Antibody substitutions against a clostridial DUF2007 protein

Target, a DUF2007 domain-containing protein from Clostridia (residues unprefixed): MWTVIYIAQNKKLADKYMEALSSEGILVQSRQLSLSQDLSTSSYELLVPESEVEEAHEILTGLMGSR

Starting antibody Fv (heavy chain H:, light chain L:, each numbered sequentially): VH: EVQLQESGPSLVKPSQTLSLTCSVTGVSITDGFSNWIRKFPGNKFEYMGYIYPNGYSKYNPSLKSRISFTRDTSKNQFYLKLNSVTTEDTATYYCAIGKMDIWGAGTTVTVSS VL: DVVMTQSPVSLPVSLGDQASISCRSSQSLVNKRGNSYLHWFLQKPGQSPKLLIYKVSERFSGVPDRFSGSGSGTDFTFKISRVEAEDLGVYFCFQRGQGRSTFGGGTKLEIK

Predicted structure:
């Protein structure tokens, strides 16, 4: 089962976090939220398998600078 | 600077619903997991569960259907409801974010007649 | 559930002593990537918990290097090389991994 782990506010951030998760060997997908009319301001859901959720969270919090 | 503050009643009667608020400043609650933890008398912590960035929640199974989490992203707040409380729910309740590196100060809730 | 057992429950020390705290899990914390998300917290009287060590041995930002963590599998150790007065309080291990997250029962570090 795929679970949303993070909602990125732009494509650049979504791509950065997807690359970080993929480089650790975590399957990740992105999904553009359909409510945005402007691709440059679209939000993106990042999804991982449920078994990966907690490790993905640990990886992403290291990148957010909220340590 | 990031800050969390719990708020809610300090006294709740048995069988009632406990409702708590965590108010967050300095970071969006959609940036990561939003956690609820409680500490019982005697220094025993229990992890209660978390809210995913999309608002979906995962609960500690021992709390079964008594617990629910919600949030309001426009107020940057997340909430705990615990139904049908007993004296065993007397604890200090904390909210935390990130890798639980940032905690609120805690709010003590006593369940008593 | 993964049960986390800490020992000792109470650890009386003199200032300047080394302190060592054990945390044992009821099952291995090694995940399929070989990682273990075992963290150590300190709660001083009247304060909220503070993260000291994460992922077994990683010192959190701003934590003095007299604090260290080690271990693997089911056995983990937290050490203070020279205890200072500000180190007194209750130490907890915490695991996040398979299943629901769980805390150890705590170890109170106190003056002899």
């Amino acid at each position: 089962m795929w679970t949303v782990i993070y909602i990125a506010q732009n494509k650049k951030l979504a791509d950065k976090y997807m690359e970080a998760l993929s480089s650790e060997g975590i399957l990740v997908q992105s999904r553009q939220l359909s409510l945005s009319q402007d691709l440059s301001t679209s939000s993106y859901e990042l999804l991982v398998p449920e078994s990966e959720v907690e490790e993905a969270h640990e990886i992403l919090t290291g990148l957010m600078g909220s340590r | 600077e990031v800050q969390l503050q719990e708020s809610g009643p300090s006294l709740v009667k048995p069988s009632q619903t406990l409702s708590l608020t965590c108010s967050v400043t300095g970071v969006s609650i959609t940036d990561g997991f939003s956690n609820w933890i409680r500490k019982f008398p005697g220094n025993k912590f229990e992890y209660m569960g978390y809210i995913y960035p999309n608002g979906y929640s995962k609960y500690n199974p021992s709390l079964k259907s008594r617990i629910s989490f919600t949030r309001d992203t426009s107020k940057n707040q997340f909430y705990l409801k615990l139904n049908s409380v007993t004296t065993e729910d007397t604890a200090t309740y904390y909210c935390a974010i990130g890798k639980m590196d940032i905690w609120g100060a805690g709010t003590t809730v006593t369940v008593s007649s | 559930d993964v049960v986390m057992t800490q020992s000792p429950v109470s650890l009386p020390v003199s200032l300047g002593d080394q302190a060592s705290i054990s945390c044992r899990s009821s099952q291995s914390l090694v995940n399929k990537r070989g990682n273990s998300y075992l963290h150590w917290f300190l709660q001083k009287p009247g304060q909220s918990p503070k993260l000291l060590i994460y992922k077994v041995s990683e010192r959190f930002s701003g934590v003095p290097d007299r604090f260290s963590g080690s271990g693997s599998g089911t056995d983990f150790t937290f050490k203070i090389s020279r205890v200072e007065a500000e180190d007194l309080g209750v130490y907890f291990c915490f695991q996040r991994g398979q299943g629901r997250s769980t805390f150890g029962g705590g170890t109170k570090l106190e003056i002899k």

All structures and outcomes here are computed predictions, and none has been measured experimentally.

1. H:Asp31 grazes target Tyr6 and Met64, H:Gly98 grazes His57 and Thr61, L:Asn35 hydrogen-bonds to Glu55, and L:Tyr54 has no steady contact. Does H:Asp31→Tyr + H:Gly98→Met + L:Asn35→Leu + L:Tyr54→Asp favour or disfavour binding? Result: It is predicted to disfavour binding, and the starting design remains the current lead. No reliable pose emerges. Leucine cannot hydrogen-bond to Glu55, which may contribute.

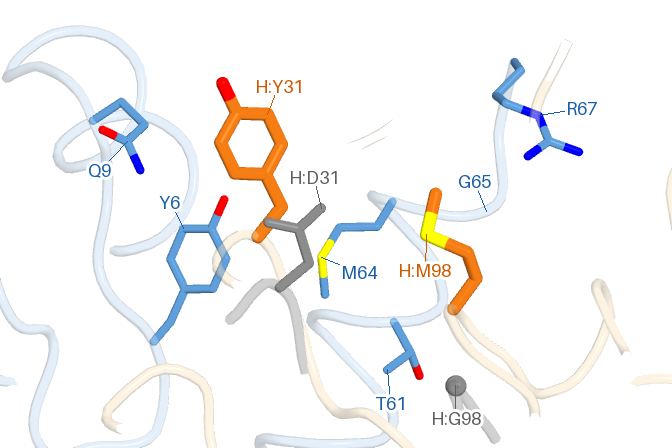
H:Asp31→Tyr and H:Gly98→Met near target Tyr6, Thr61 and Met64, with old side chains gray, new ones orange and target residues blue. Dashes in these pictures mark polar contacts in a single prediction; the text follows the consensus of the predictions, so the two can differ.

2. In CDR-H3, H:Gly98 brushes His57 and Thr61 and H:Lys99 rests on Thr61; L:Gln98 has no regular partner. Any binding penalty from H:Gly98→Asp + H:Lys99→Leu + L:Gln98→Tyr? Result: Yes, a predicted penalty. The variant's placement is uncertain, so contacts offer no explanation.

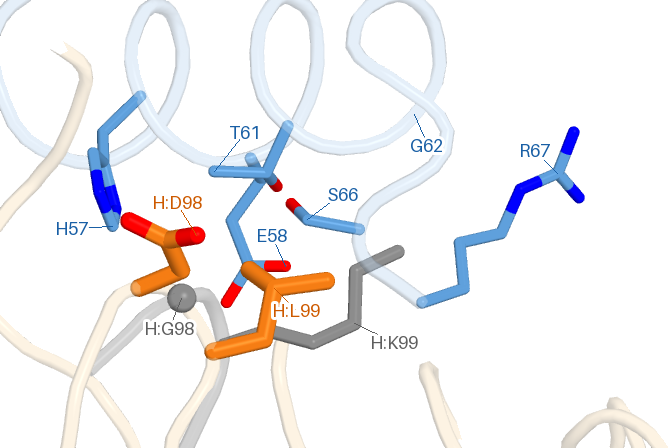
H:Lys99→Leu and H:Gly98→Asp, overlaid on the lead's pose near target His57, Glu58 and Thr61.

3. H:Phe33 packs against Ile5, Val53 and His57, and H:Pro53 against Ile5 and Tyr6. H:Asp31 skims Tyr6 and Met64, and L:Arg96 skims Glu54, His57 and Glu58. In what direction, if any, would H:Asp31→Leu + H:Phe33→Asn + H:Pro53→Phe + L:Arg96→Tyr move binding? Result: Downward, in the prediction, with no dependable pose. Small, polar asparagine probably cannot cover the surface that the phenylalanine ring does.

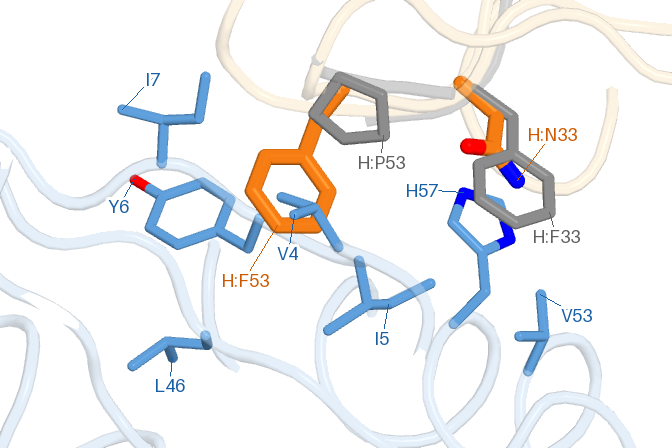
H:Pro53→Phe and H:Phe33→Asn, overlaid on the lead's pose near target Ile5, Tyr6, Val53 and His57.

4. In CDR-H2, H:Pro53 touches Ile5 and Tyr6 and H:Asn54 touches Val4, all on a target strand; H:Lys99 lies against helical Thr61. Is binding diminished in the H:Pro53→Leu + H:Asn54→Leu + H:Lys99→Leu variant? Result: No; predicted binding is enhanced, and this becomes the current lead. H:Leu53 spans Val4, Tyr6 and Ile7, H:Leu54 keeps Val4, and H:Leu99 meets Glu58 and Thr61. H:Phe33 also gains Glu54. Leucine plausibly suits the strand's hydrophobic side chains, though no single substitution can take the credit.

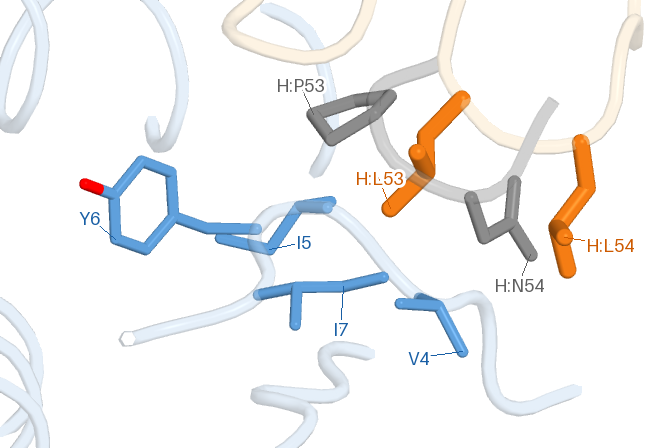
H:Pro53→Leu and H:Asn54→Leu beside target Val4, Ile5, Tyr6 and Ile7.

5. In the current lead, H:Lys58 forms a salt bridge with Glu54 and L:Arg96 with Glu58, while L:Tyr37 hydrogen-bonds to Glu55 and packs against Glu55 and Glu58. Does H:Lys58→Ser + L:Tyr37→Trp + L:Arg96→Gln favour or disfavour binding? Result: It strongly disfavours predicted binding, leaving the pose unresolved. Giving up both salt bridges and the tyrosine hydroxyl together may leave this acidic helix short of partners.

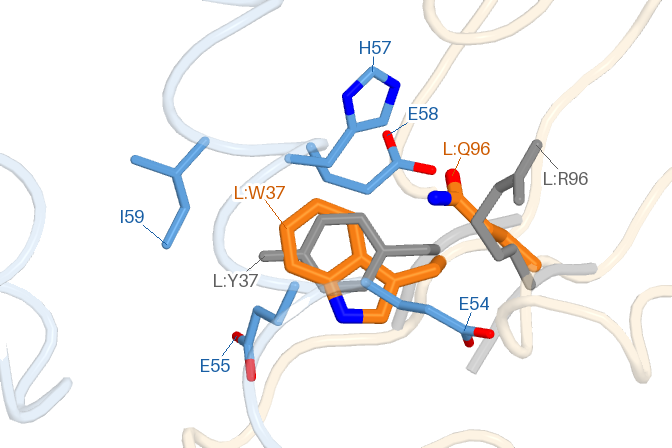
L:Tyr37→Trp and L:Arg96→Gln, overlaid on the lead's pose near target Glu54, Glu55 and Glu58.

6. H:Ser57 makes no lasting contact, H:Lys58 pairs with Glu54, and H:Leu99 lies against Glu58 and Thr61. Any binding penalty from H:Ser57→Ala + H:Lys58→Leu + H:Leu99→Arg? Result: Essentially none is predicted, and no bonus either, so the lead stands. H:Ala57 stays unengaged and H:Leu58 only grazes Glu54. H:Arg99 keeps Thr61 and engages Glu58 through a salt bridge and a hydrogen bond to its backbone. H:Leu53 picks up Ile5, while H:Tyr52 loses Thr3. One salt bridge may simply offset the other.

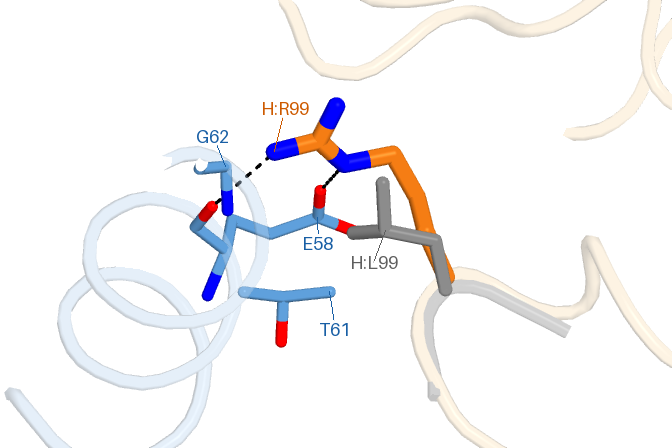
H:Leu99→Arg beside target Glu58, Thr61 and Gly62.

7. H:Phe33 sits against Val53, Glu54 and His57, H:Asp31 brushes Tyr6 and Met64, and framework L:Tyr54 lacks a steady partner. Which way, if any, would H:Asp31→Asn + H:Phe33→Met + L:Tyr54→Gly move binding? Result: Predicted binding moves downward, and no trustworthy pose is found. Methionine is hydrophobic but flexible, and may be a poor stand-in for a flat ring.

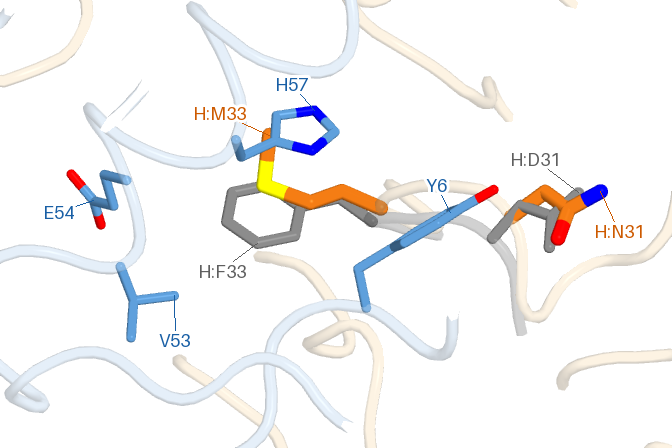
H:Phe33→Met and H:Asp31→Asn, overlaid on the lead's pose near target Tyr6, Val53 and His57.

8. L:Arg33 in CDR-L1 forms salt bridges with Glu52 and Glu55, hydrogen-bonds to the backbone of Glu24 and Gly25, and touches Ile26. H:Phe33 covers Val53, Glu54 and His57, the H:Gly98 backbone hydrogen-bonds to His57, and L:Arg96 pairs with Glu58. Is binding diminished with H:Phe33→Leu + H:Gly98→Tyr + L:Arg33→Tyr + L:Arg96→Asn? Result: Yes, greatly diminished in the model, with no settled pose. Tyrosine lacks the charge and multiple hydrogen-bond donors of L:Arg33, one likely cost among several.

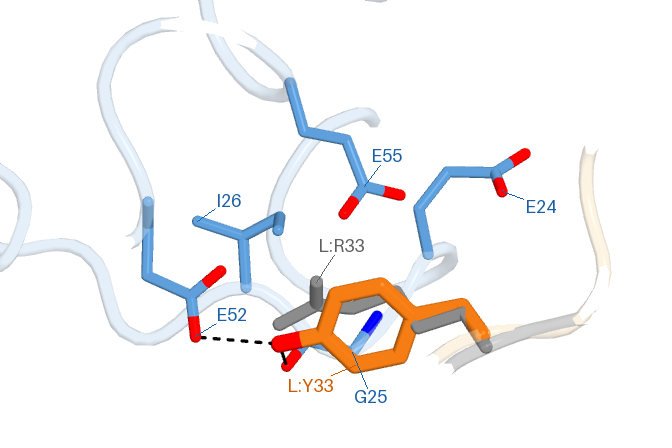
L:Arg33→Tyr near target Glu24, Gly25, Glu52 and Glu55.

9. H:Tyr50 hydrogen-bonds to Glu54 and L:Tyr37 to Glu55; H:Phe33 contacts Val53, Glu54 and His57, and L:Arg96 pairs with Glu58. Does H:Phe33→His + H:Tyr50→Val + L:Tyr37→His + L:Arg96→Tyr favour or disfavour binding? Result: It heavily disfavours binding in the prediction, and the placement is unclear. Histidine and valine may be too short to reach the glutamates as the tyrosines do.

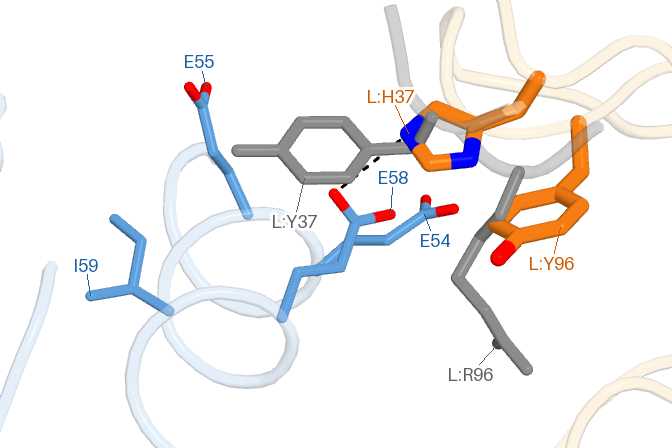
L:Tyr37→His and L:Arg96→Tyr near target Glu54, Glu55 and Glu58.

10. H:Tyr50 bonds to Glu54, H:Leu53 lies along Val4, Tyr6 and Ile7, H:Leu99 touches Glu58 and Thr61, and L:Arg96 pairs with Glu58. Any binding penalty from H:Tyr50→Leu + H:Leu53→Phe + H:Leu99→Val + L:Arg96→Glu? Result: Yes, a large predicted penalty, without a credible pose. L:Glu96 would face a like charge on Glu58, and phenylalanine may fit the strand less well than leucine.

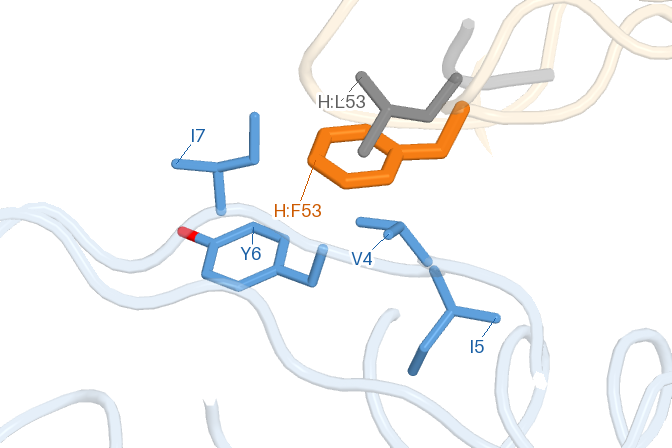
H:Leu53→Phe, overlaid on the lead's pose near target Val4, Tyr6 and Ile7.

11. H:Tyr50 offers its hydroxyl to Glu54, H:Leu53 covers Val4, Tyr6 and Ile7, and L:Arg33 links Glu52 and Glu55 to the Glu24–Gly25 backbone. In what direction, if any, would H:Tyr50→Phe + H:Leu53→His + L:Arg33→Lys move binding? Result: Downward, by prediction, and the pose is uncertain. Even conservative substitutions may matter: phenylalanine lacks the hydroxyl, and lysine keeps the charge but not arginine's broad hydrogen-bonding group. Histidine also brings polarity to a hydrophobic contact.

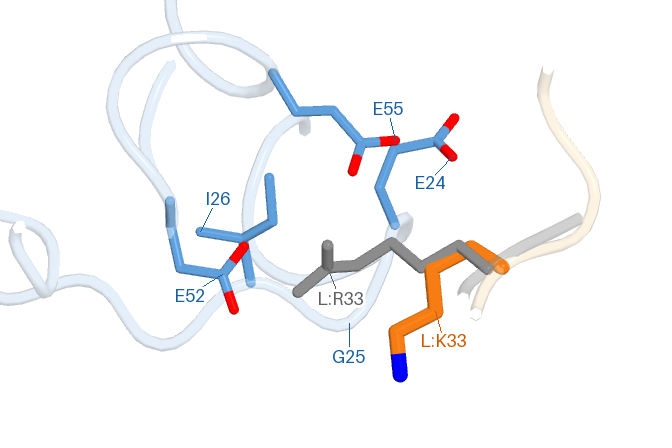
L:Arg33→Lys, overlaid on the lead's pose near target Glu24, Gly25, Glu52 and Glu55.

12. H:Phe33 rests on Val53, Glu54 and His57, L:Lys32 forms a salt bridge with Glu52, and L:Tyr54 has no consistent contact. Is binding diminished with H:Phe33→Arg + L:Lys32→Tyr + L:Tyr54→Lys? Result: Yes, predicted binding falls sharply, with no reliable placement. Extra positive charge apparently cannot make up for the lost ring and salt bridge, even against an acidic surface.

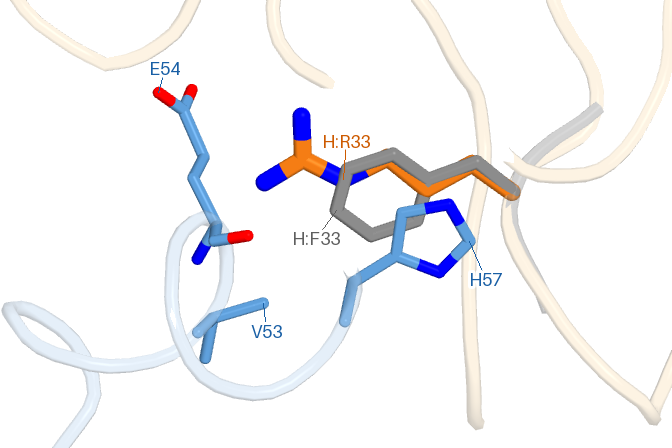
H:Phe33→Arg, overlaid on the lead's pose near target Val53, Glu54 and His57.

13. H:Tyr50 bonds to Glu54, H:Tyr52 packs against Thr3 and Val53, L:Arg33 pairs with Glu52 and Glu55, and L:Tyr37 bonds to Glu55. Does H:Tyr50→Thr + H:Tyr52→Glu + L:Arg33→Gln + L:Tyr37→Ile favour or disfavour binding? Result: It is predicted to disfavour binding markedly, and no clear pose appears. Glu55 would lose both a salt bridge and a hydroxyl partner, a plausible contributor.

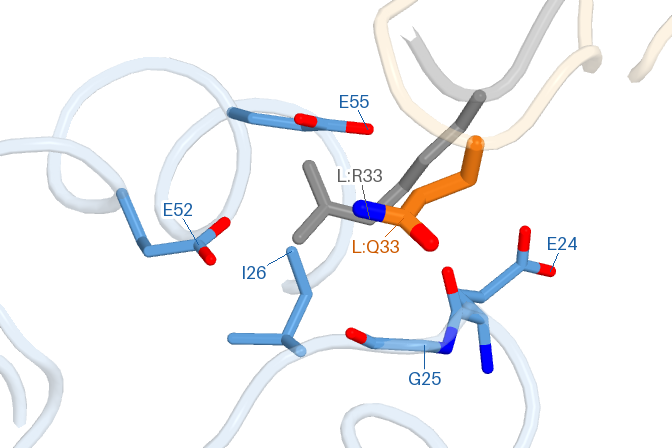
L:Arg33→Gln near target Glu24, Gly25, Glu52 and Glu55.

14. H:Phe33 meets Val53, Glu54 and His57, and H:Tyr52 meets Thr3 and Val53. L:Asn31 hydrogen-bonds to Glu55, and L:Lys32 pairs with Glu52. Any binding penalty from H:Phe33→Tyr + H:Tyr52→Leu + L:Asn31→Tyr + L:Lys32→Tyr? Result: Yes, a heavy one is computed, with the pose left in doubt. Adjacent bulky rings in CDR-L1 may disrupt its polar contacts with the glutamates.

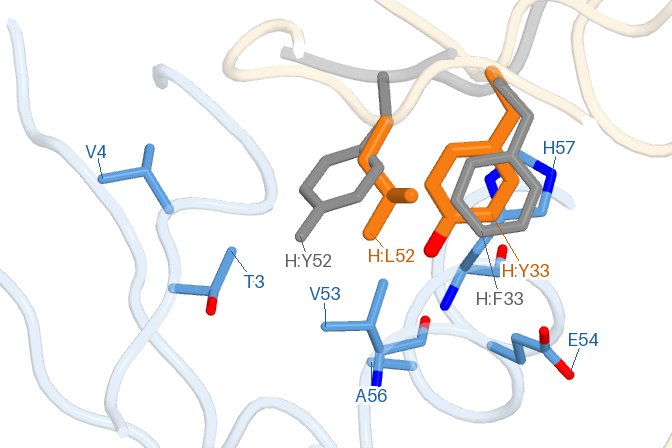
H:Phe33→Tyr and H:Tyr52→Leu, overlaid on the lead's pose near target Thr3, Val53 and His57.

15. H:Tyr52 touches Thr3 and Val53, the H:Gly98 backbone bonds to His57, L:Arg96 pairs with Glu58, and L:Gln98 has no regular partner. Which way, if any, would H:Tyr52→Asp + H:Gly98→Asp + L:Arg96→Gln + L:Gln98→Tyr move binding? Result: Steeply upward in the prediction, making this the current lead. The pose shifts. H:Asp52 rests against His57, and H:Asp98 touches Met64 and forms a salt bridge with Arg67. L:Gln96 packs against Glu58 and hydrogen-bonds to Thr61, while L:Tyr98 covers Val53, Glu54 and His57. H:Phe33 trades Val53 and Glu54 for Leu60, Thr61 and Met64, and H:Tyr50 stops packing against Glu54. H:Asp98 and L:Tyr98 featured in step 2 and L:Gln96 in step 5, both setbacks, so their value probably depends on the surrounding residues and the shifted pose.

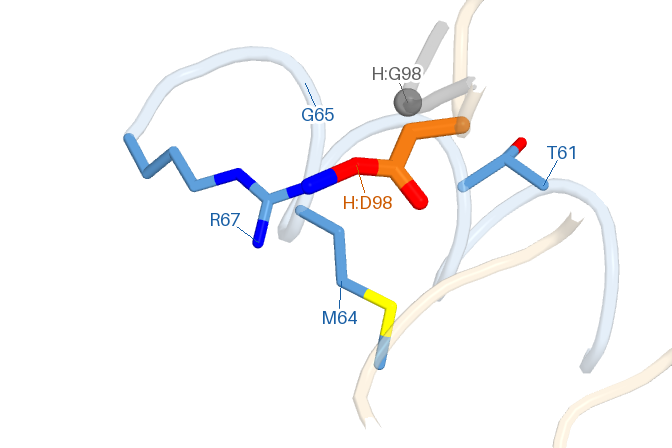
H:Gly98→Asp near target Thr61, Met64 and Arg67, with the earlier binder overlaid on the variant's pose.

16. H:Gly32 grazes Met64, L:Gly97 grazes Glu58, and L:Val30 makes no steady contact. Is binding diminished with H:Gly32→Val + L:Val30→Leu + L:Gly97→Leu? Result: No; it is enhanced in the model, and the variant becomes the current lead. H:Val32 only brushes Arg67, L:Leu97 only brushes Glu58, and L:Leu30 stays unengaged. Elsewhere, the H:Asp31 backbone hydrogen-bonds to Tyr17, H:Leu53 reaches Tyr17, and H:Ile97 meets Arg67. H:Phe33 and H:Leu53 lose Met64, and H:Leu99 loses Gly62. Direct contacts do not explain the gain; the larger side chains may reshape or stiffen the loops.

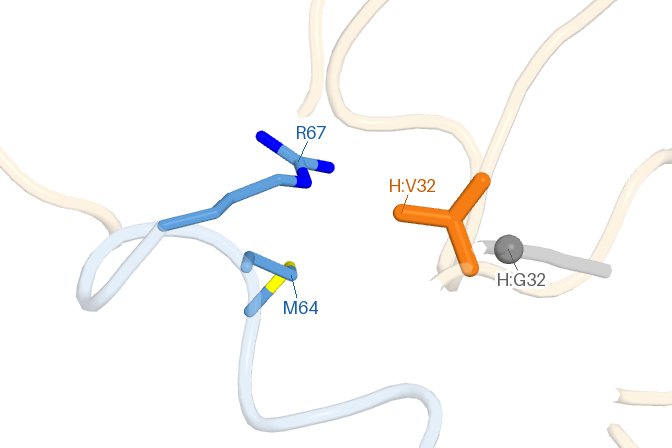
H:Gly32→Val near target Met64 and Arg67.

The best design overall carries the substitutions from steps 4, 15 and 16. It is predicted to bind far better than the start, with a confidently modelled interface.

Final sequence: VH: EVQLQESGPSLVKPSQTLSLTCSVTGVSITDVFSNWIRKFPGNKFEYMGYIDLLGYSKYNPSLKSRISFTRDTSKNQFYLKLNSVTTEDTATYYCAIDLMDIWGAGTTVTVSS VL: DVVMTQSPVSLPVSLGDQASISCRSSQSLLNKRGNSYLHWFLQKPGQSPKLLIYKVSERFSGVPDRFSGSGSGTDFTFKISRVEAEDLGVYFCFQQLYGRSTFGGGTKLEIK

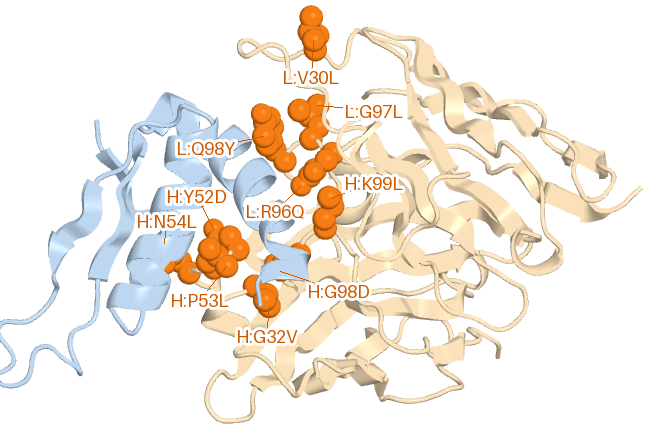
The whole final complex, with the target pale blue, the binder pale orange and side chains that differ from the start as orange spheres.

What does this target want from a binder? Around acidic Glu52 and Glu55, the predictions favour positive charges and hydrogen-bond donors: L:Asn31, L:Lys32, L:Arg33 and L:Tyr37. Along the Val4–Ile7 strand, they favour leucines at H:53 and H:54. The helix from Glu54 to Met64 takes aromatic packing from H:Phe33, H:Tyr50 and L:Tyr98, a hydrogen bond to Thr61 from L:Gln96, and hydrophobic cover on Met64 from H:Leu99, L:Leu51, L:Tyr54 and L:Phe60. Charges complete the interface, with H:Asp98 and H:Asp101 meeting Arg67 and L:Lys55 meeting Glu24.

The predictions argue against replacing H:Phe33, H:Tyr50, L:Lys32, L:Arg33 or L:Tyr37, and against phenylalanine or histidine at H:53. Every such variant fares worse, although each carries other substitutions too, so these warnings rest on patterns across combinations.